# A nanobody against a hemerythrin-like domain: reading the interface one substitution at a time

The target is the hemerythrin-like domain-containing protein from Pseudoalteromonas, and the binder is a nanobody; residues are numbered sequentially along each chain.

Target sequence: MSNLITVYFEADHKRLDSLYLAFKHSFKEGNIKQAKAYFIAYKEGIEKHIVWEESVLFPFFEQQTGMLHGPTRVMTMEHQQVYRLNDAILACLEQQESSAAFELELEELLAGHNHKEENILYPMIDNNSNESQKAKLLLDIASLTNKP

Starting nanobody sequence: DVQLVESGGGLVNPGGSLRLSCAASGRTVSSYGMGWFRQAPGKEREFVVAIYRNGNTLDAVSLEGRFTISRDNAKNTVYLQINSLRPEDTAVYYCASTSGEDDGFLIEEDDYAYWGQGTLVTVSS

Folding the sequences together gives this model.
């Protein structure tokens, strides 16, 4: 069994982390317009990532394992907090108000969230899928990404 | 009234093996998420291994597969098999059970509602 699901989704987490860090750096440098642009790119990226998980990946896991009240339910609940915090931060940036408290909350949430996905959930999905199923999951996700 | 009673702890040599037991009363072990945690001297309690109600298991990656959870439904008991024991495995080991609504991840203390008293494992140095 390959670790294809883990590798794919970890790589996307790293891409999103880089966008978030670019937001933080630009903001610290006083480049507020650029910081907002990076935050929007991060926000759009992570919210698309969540759609991939909730539309394709998590339903597959639940169907394969029967675990309807386990890890994917927790991740889905945490995703709602990610949406809330993303919206709050963007609103603060648009109103030129401090978003520091929301940023701290989001950073702590994502650290724990990503740790659980990368070290537990994604490996569980890899361990409960064959190579043909992994390929199909990634093709289905690509179909979502290519929608206009 | 849910009770979890751990047993099987003791003094063991490095490289040895040990099986801990968690006898449950007041609930059926196969209907709830069950887990093992440990607390080494001076450290916070940490996740070791869990079994979901559907039988899937999860172990802490840092423990390198040396810890295995199983259950015996006829005896209403959950087991922790510890292999290749090391001095750093010295800890009080706790059995825990979920509240029953959801299993969650089973890696956090807050996932569990009922806890045993613990059993001490000492690995000689």
């Amino acid at each position: 069994m390959s670790n294809l699901i883990t590798v794919y989704f970890e790589a996307d987490h790293k891409r999103l982390d880089s966008l978030y860090l670019a937001f933080k750096h630009s903001f610290k440098e006083g480049n507020i317009k650029q910081a907002k642009a990076y935050f929007i790119a991060y926000k759009e990226g992570i919210e698309k990532h969540i759609v991939w998980e909730e539309s394709v990946l998590f339903p597959f896991f639940e169907q394969q394992t029967g675990m309807l009240h386990g890890p994917t339910r927790v991740m889905t609940m945490e995703h709602q907090q990610v949406y809330r915090l993303n919206d709050a931060i963007l609103a603060c940036l648009e109103q030129q108000e401090s978003s520091a408290a929301f940023e701290l909350e989001l950073e702590e949430l994502l650290a724990g969230h990503n740790h659980k996905e990368e070290n537990i959930l994604y490996p569980m999905i890899d361990n409960n899928s064959n190579e043909s199923q992994k390929a199909k999951l990634l093709l289905d996700i690509a179909s979502l990404t290519n929608k206009p | 009234d849910v009770q979890l009673v751990e047993s099987g702890g003791g003094l063991v040599n490095p490289g040895g093996s040990l099986r801990l037991s968690c006898a449950a009363s007041g609930r059926t072990v196969s209907s709830y998420g069950m887990g093992w945690f440990r607390q080494a001297p001076g450290k916070e309690r940490e996740f070791v291994v869990a079994i979901y109600r559907n039988g899937n298991t999860l172990d802490a990656v840092s423990l390198e597969g040396r810890f295995t959870i199983s259950r015996d439904n006829a005896k209403n008991t959950v087991y922790l098999q510890i292999n290749s024991l090391r001095p750093e495995d010295t800890a009080v080991y706790y059995c825990a059970s979920t509240s029953g609504e959801d299993d969650g991840f089973l890696i956090e203390e807050d996932d569990y509602a009922y806890w045993g008293q613990g059993t001490l494992v000492t690995v000689s140095s």

Structures and outcomes here are computed, not measured: every statement about binding rests on how a structure prediction model judged the modelled interface.

## CDR3 on the target's helices and the His69 loop

The first round brings the substitution Phe105Lys, in the nanobody's CDR3. It is predicted to weaken binding, so Phe105 stays. In the starting design, the Phe105 ring rests against target residues Pro71, Val74, Met75, Lys116, Ile120 and Leu121, a largely nonpolar surface. Lysine has no confidently predicted position there. A likely reason is charge: lysine is positive, and the surface offers it mostly greasy side chains plus another lysine.

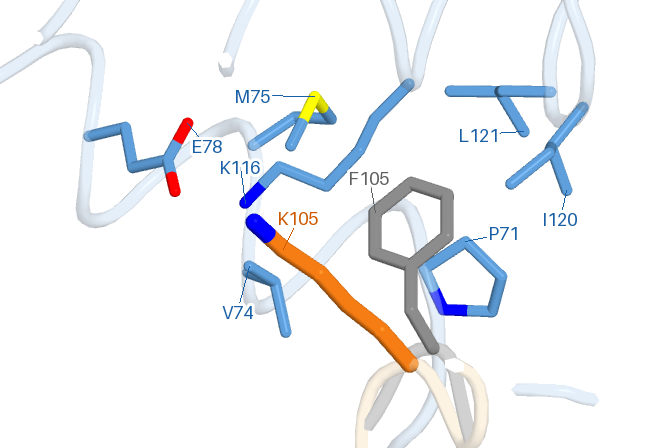
Close-up of Phe105Lys laid onto the earlier design's pose, with the old side chain in gray, the new one in orange and target residues including Pro71, Val74, Met75, Lys116, Ile120 and Leu121 in blue. Throughout, dashed lines are the polar contacts of just the one model drawn; the text follows the consensus of the predictions, so the two can differ.

Next comes Ile107Gly, two residues further along CDR3. Predicted affinity decreases, and the isoleucine is kept. Ile107 makes a single nonpolar contact, with the target's Ile120. Glycine has no side chain to replace it, which probably accounts for the loss.

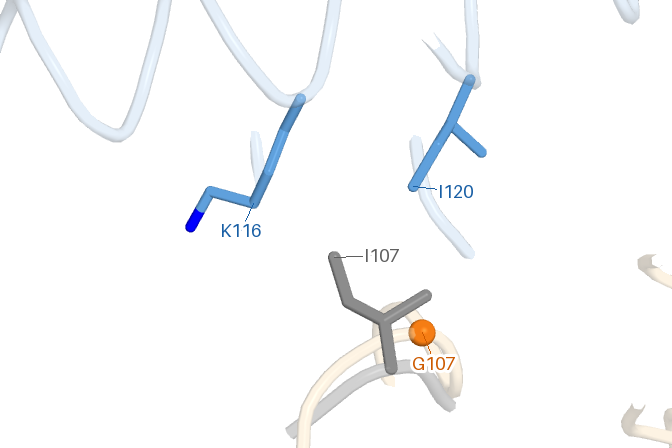
Close-up of Ile107Gly, with the target's Lys116 and Ile120 drawn.

The third round is Asp102Glu, also in CDR3. Predicted binding is essentially unchanged, and the working design keeps its aspartate. Asp102 forms a salt bridge with the target's Arg73 and a hydrogen bond to His69. Glutamate gives up that hydrogen bond but keeps the salt bridge and still lies against both residues; elsewhere, the binder's Asn56 loses its contact with Met67. The shared negative charge may be what holds the prediction level.

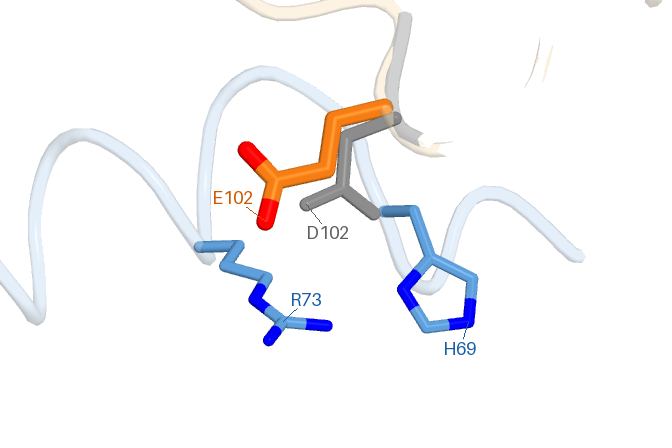
Close-up of Asp102Glu, with the target's His69 and Arg73 drawn.

At the same position, Asp102Thr follows. This variant is expected to be a weaker binder, and Asp102 remains. Threonine is not placed with confidence against His69 or Arg73. It is neutral, so it cannot form a salt bridge with the arginine, and that is the plausible cause.

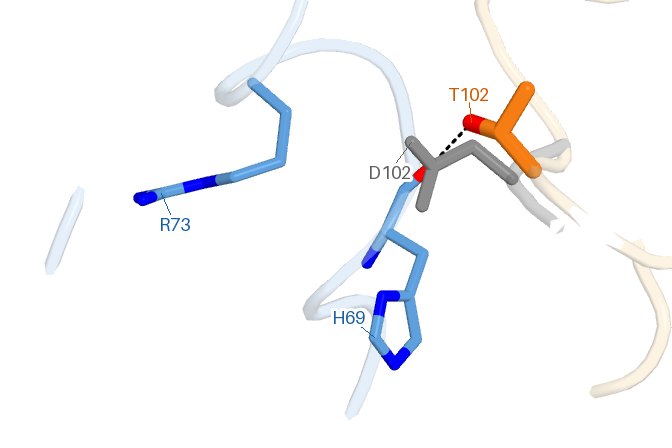
Close-up of Asp102Thr, with the target's His69 and Arg73 drawn.

The fifth round returns to the aromatic position with Phe105Ser. Predicted binding is reduced, and the phenylalanine stays once more. The small, polar serine settles into no reliable contact with the surface that the ring covers. Loss of nonpolar bulk is the simplest reading.

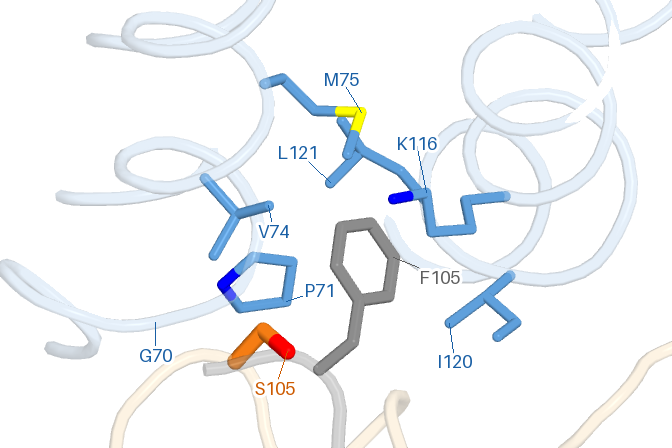
Close-up of Phe105Ser, with target residues including Pro71, Val74, Met75, Lys116, Ile120 and Leu121 drawn.

## CDR2 along Thr65, Met67 and the helix from Asn119 to Asn128

Two CDR2 substitutions arrive together: Asn54Gln/Leu58Phe. The pair is predicted to strengthen binding, and both become part of the working design. Asn54 had used its side chain to hydrogen-bond the backbone of the target's Thr65 and had also lain against Met67; Gln54 makes only light contact with Thr65, Met67 and Met124. Leu58 had touched Ile120, whereas Phe58 reaches both Asn119 and Ile120.

The neighbors shift too. Asn56 trades Met67 for Met124 and a hydrogen bond to Asn128, Asp102 gains contact with Met67, and Tyr52 loses Met67 and Pro71. The larger nonpolar ring at 58 may help, but the round cannot divide the credit between the two changes.

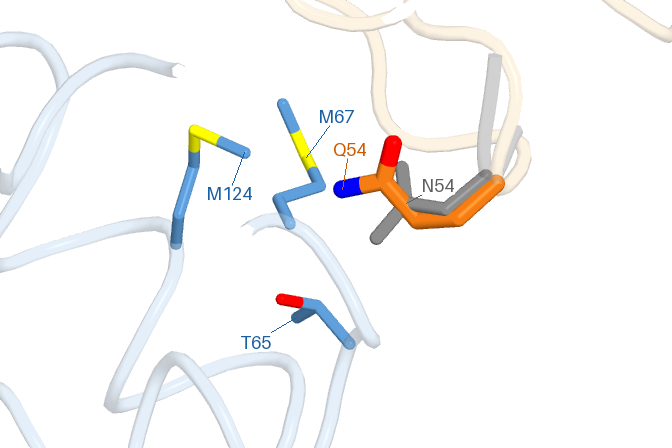
Close-up of Asn54Gln, with the old binder laid onto the new pose and the target's Thr65, Met67 and Met124 drawn.

Between those two positions sits Asn56, and the next substitution is Asn56Val. It is expected to be a stronger binder, so valine is carried forward. The asparagine's contact with Met124 and its hydrogen bond to Asn128 disappear, while Val56 lies against Thr65 and Met67. Tyr52 regains Met67 and Pro71, and the Gln54 side chain now hydrogen-bonds the backbone of Gly66. There are small costs: Asp102 leaves Met67 and Phe105 leaves Leu121. A nonpolar side chain plausibly suits the neighborhood of Met67 better than a polar one.

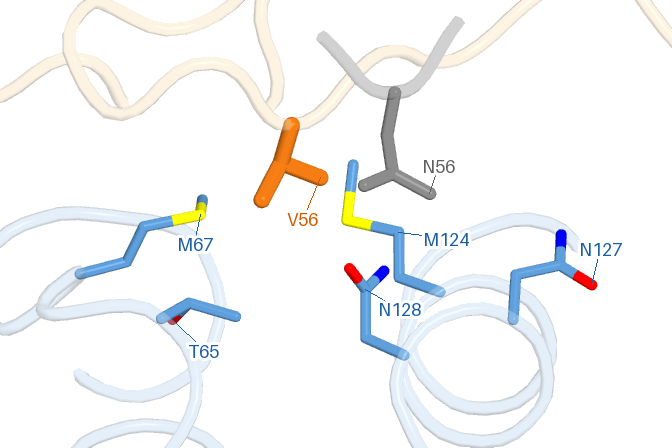
Close-up of Asn56Val, with the target's Thr65, Met67, Met124, Asn127 and Asn128 drawn.

## Phe105 again, then CDR2 and CDR3 together

With the revised CDR2 in place, the following round is Phe105Gly. Predicted affinity decreases sharply, and Phe105 is retained. The ring's contacts with Pro71, Val74, Met75, Lys116 and Ile120 have no counterpart in the variant. Glycine removes the whole side chain, which fits the size of the drop.

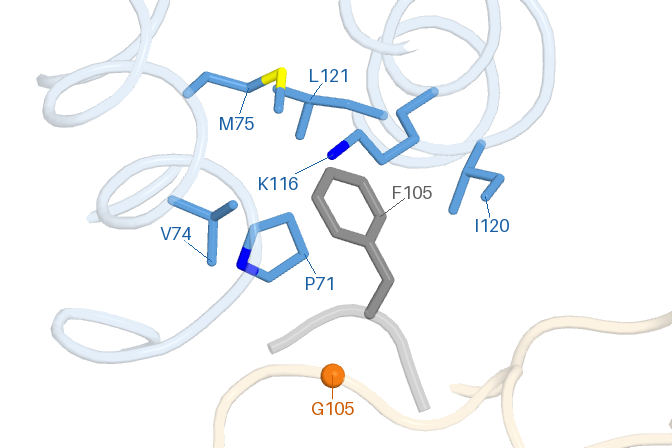
Close-up of Phe105Gly laid onto the earlier design's pose, with the target's Pro71, Val74, Met75, Lys116, Ile120 and Leu121 drawn.

Val56Leu/Gly104Phe then changes one residue in each loop. The double variant is predicted to bind far more weakly, and neither change is kept. Val56 had been in contact with Thr65 and Met67, and Gly104 had lain lightly beside His69, Gly70, Pro71 and Val74. Neither replacement is placed with confidence. Both add bulk, which may fit poorly, though the blame cannot be assigned to one or the other.

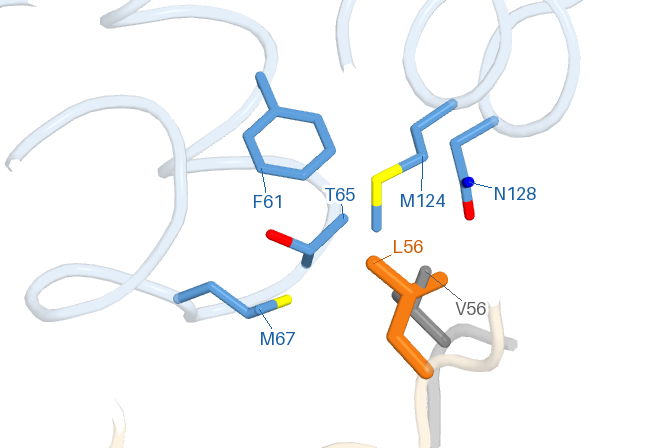
Close-up of Val56Leu, with the target's Phe61, Thr65, Met67, Met124 and Asn128 drawn.

## Positions away from the contact surface

Gly33Ser lies in CDR1, where the glycine has no steady contact with the target. Predicted binding is improved, and Ser33 joins the working design. Serine does not touch the target reliably either. The one recorded difference is that Phe105 regains Leu121, so the effect may be indirect; the contacts alone do not explain it.

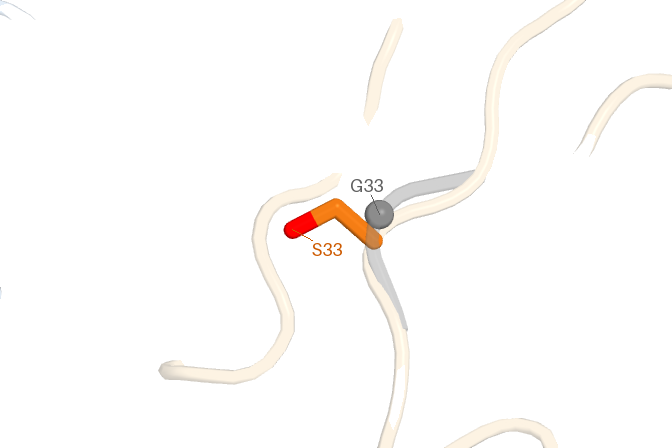
Close-up of Gly33Ser, where no target residue is close enough to be drawn.

Asp111Glu, late in CDR3, also falls outside the contact surface. The model sees no real difference in binding, and Asp111 stays. Neither side chain holds a steady contact with the target, and the negative charge is conserved, so a flat result is unsurprising.

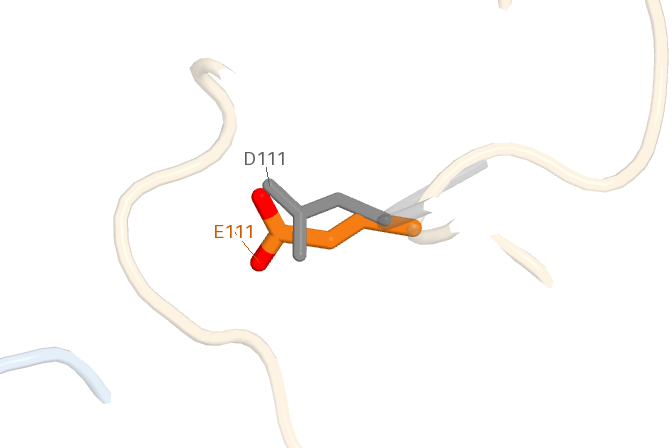
Close-up of Asp111Glu, where no target residue is close enough to be drawn.

## CDR2 and CDR3 around Met67 and His69

Back in CDR2, the next round combines Tyr52Met/Gln54Phe. Predicted binding is greatly reduced, and both original residues remain. Tyr52 had covered Met67, Pro71 and Met124, while Gln54 had rested on Gly66 and Met67 and hydrogen-bonded the Gly66 backbone through its side chain. Neither new side chain has a confident position. Phenylalanine cannot make a side-chain hydrogen bond like glutamine's, but the tyrosine was lost at the same time, so the causes stay tangled.

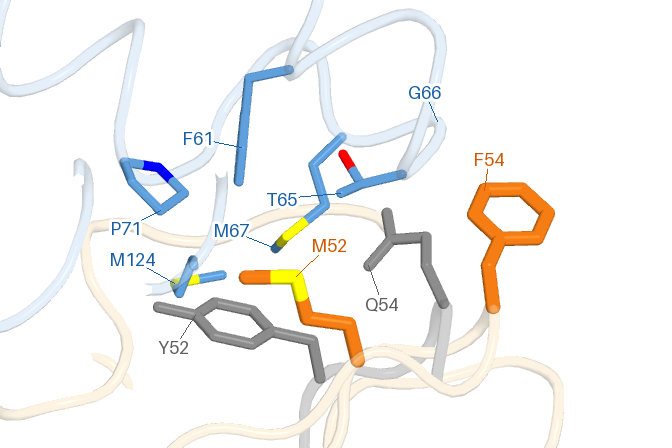
Close-up of Tyr52Met/Gln54Phe, with the target's Phe61, Thr65, Gly66, Met67, Pro71 and Met124 drawn.

Asp103Glu/Gly104Val alters two adjacent CDR3 residues. It is expected to be a much weaker binder, and the working design is unchanged. Residue 103 still forms its backbone-to-backbone hydrogen bond with His69, and residue 104 still lies lightly beside Gly70, Pro71 and Val74. The visible loss is in CDR2, where Gln54 gives up its hydrogen bond and its packing at Gly66. Added bulk in CDR3 might disturb the fit, but these contacts do not show which substitution matters.

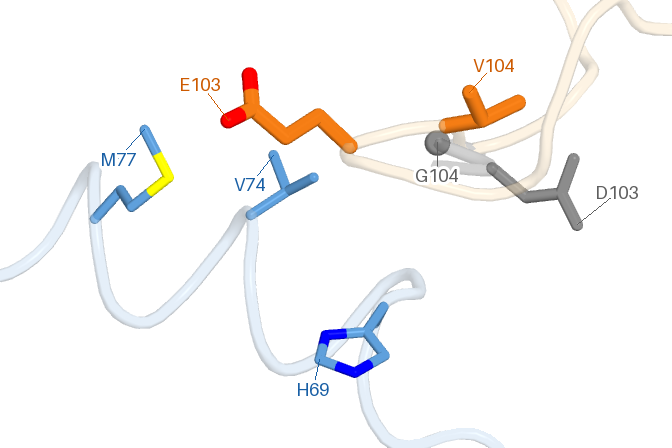
Close-up of Asp103Glu/Gly104Val, with the old binder laid onto the new pose and the target's His69, Val74 and Met77 drawn.

Another CDR3 pair follows, Asp103Gln/Phe105Val. Predicted affinity falls heavily, and both substitutions are dropped. The backbone link to His69 and the broad contact surface of Phe105 are no longer confidently modelled. Valine is nonpolar but much smaller than phenylalanine, so lost coverage is a reasonable suspect, with the change at 103 as a possible contributor.

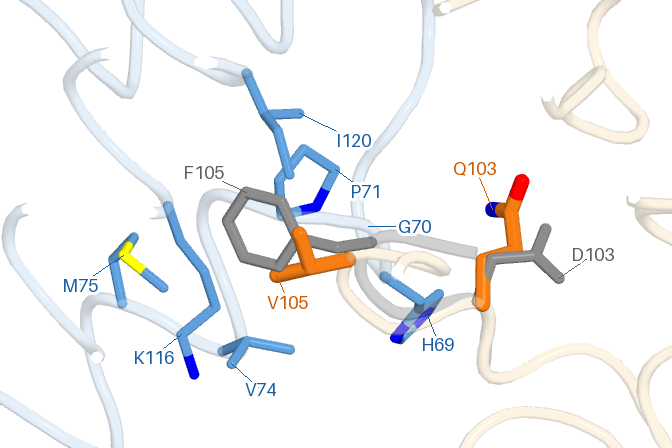
Close-up of Asp103Gln/Phe105Val, with the target's His69, Gly70, Pro71, Val74, Met75, Lys116 and Ile120 drawn.

Asp103Thr changes that aspartate on its own. The variant is predicted to weaken binding, and Asp103 stays. The backbone hydrogen bond with His69 gives way to a light touch, and the neighboring Asp102 loses its salt bridge with Arg73. Losing these two polar links would be expected to cost affinity.

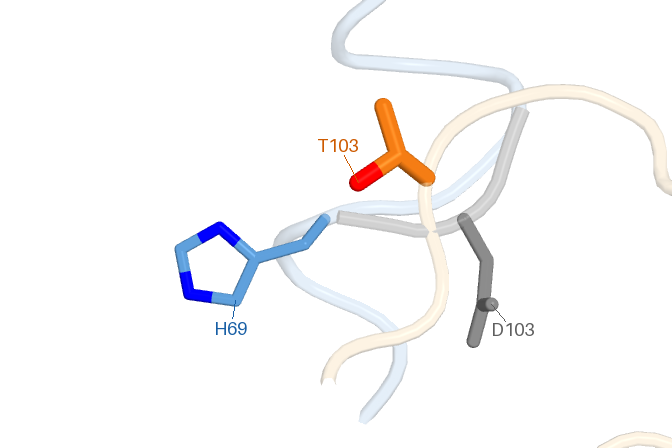
Close-up of Asp103Thr, with the target's His69 drawn.

In CDR2, the next single substitution is Gln54Arg. Predicted binding drops by a large margin, and glutamine is kept. Yet Arg54 retains every listed contact: the side-chain hydrogen bond to the Gly66 backbone and the packing on Gly66 and Met67. The contacts therefore do not explain the result. Arginine's added positive charge is an obvious difference, but its role here is unproven.

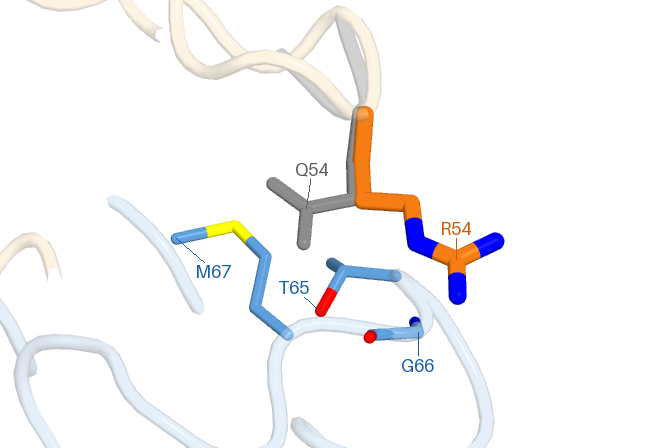
Close-up of Gln54Arg, with the target's Thr65, Gly66 and Met67 drawn.

Gly104Asp places an acid in CDR3. It is expected to be a weaker binder, and Gly104 remains. The aspartate lies only lightly against Pro71 and Val74, and Gln54 loses its hydrogen bond to the Gly66 backbone. A negative charge beside nonpolar residues is probably unfavorable.

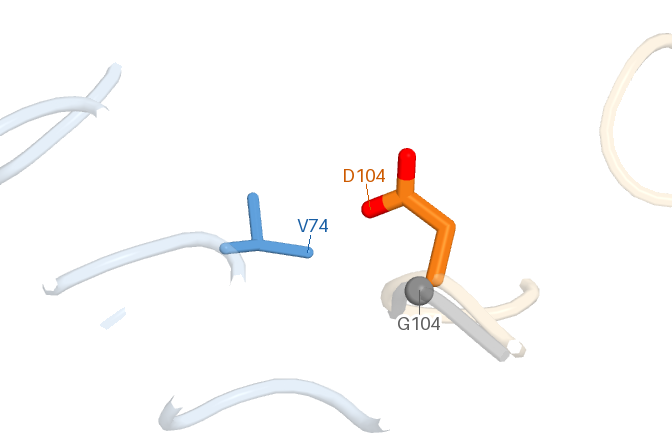
Close-up of Gly104Asp, with the target's Val74 drawn.

Gln54Ser/Asp103Asn again joins the two loops. Predicted binding is severely reduced, and neither substitution is adopted. Ser54 moves its side-chain hydrogen bond to the Thr65 backbone and loses Met67. Asn103 only brushes His69, although Gly104 picks up a backbone hydrogen bond there. Meanwhile Tyr52 loses Pro71, Asp102 loses its salt bridge with Arg73, and Phe105 loses Leu121. The shorter serine may cover less of the target, but the two changes cannot be separated.

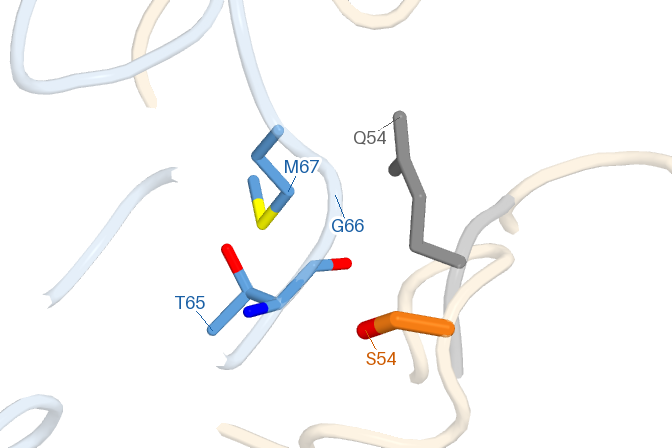
Close-up of Gln54Ser, with the target's Thr65, Gly66 and Met67 drawn.

## The resulting design

The best design of the run carries Gly33Ser, Asn54Gln, Asn56Val and Leu58Phe, and is predicted to be a far stronger binder than the starting nanobody.

Final nanobody sequence: DVQLVESGGGLVNPGGSLRLSCAASGRTVSSYSMGWFRQAPGKEREFVVAIYRQGVTFDAVSLEGRFTISRDNAKNTVYLQINSLRPEDTAVYYCASTSGEDDGFLIEEDDYAYWGQGTLVTVSS

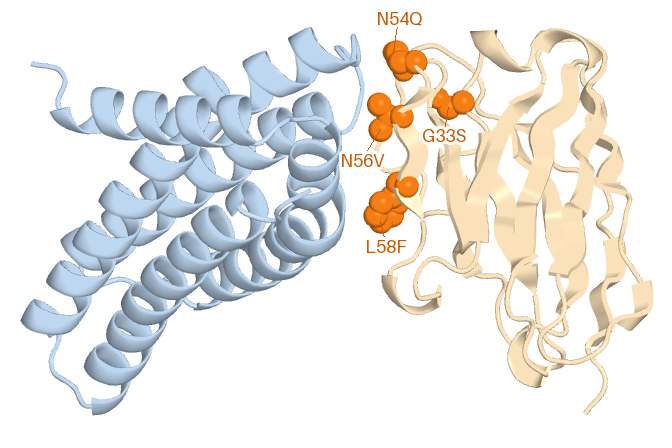
The whole final complex, with the target in pale blue, the binder in pale orange and the side chains that differ from the start as orange spheres.

## What this target wants from a binder

The predictions favor a large aromatic at 105, set against Pro71, Val74, Met75, Lys116, Ile120 and Leu121. Lysine, serine and glycine each reduce predicted binding there on their own; valine also fares badly, but only alongside a change at 103. Ile107 adds nonpolar contact with Ile120 that glycine cannot supply.

Facing Arg73, position 102 favors an acid: aspartate and glutamate come out level, while neutral threonine is worse. Asp103 is best left alone, since threonine by itself costs predicted affinity and the other replacements tried, all in pairs, do no better. At 104, glycine is favored over aspartate; bulkier valine and phenylalanine were seen only in losing pairs.

In CDR2, valine at 56 is favored over asparagine near Thr65 and Met67, with leucine unresolved. Phenylalanine at 58 and glutamine at 54 look favorable together, though their separate contributions are unknown. Arginine at 54 is clearly disfavored, for reasons the contacts do not reveal. Tyr52 covers Met67, Pro71 and Met124 and is worth keeping, although its only replacement came with another change.

Finally, Ser33 is a reminder that a residue with no steady target contact can still shift the prediction. In short, the predictions favor nonpolar bulk against the helices and an acid facing Arg73, and they caution against adding charge at 54, 104 or 105.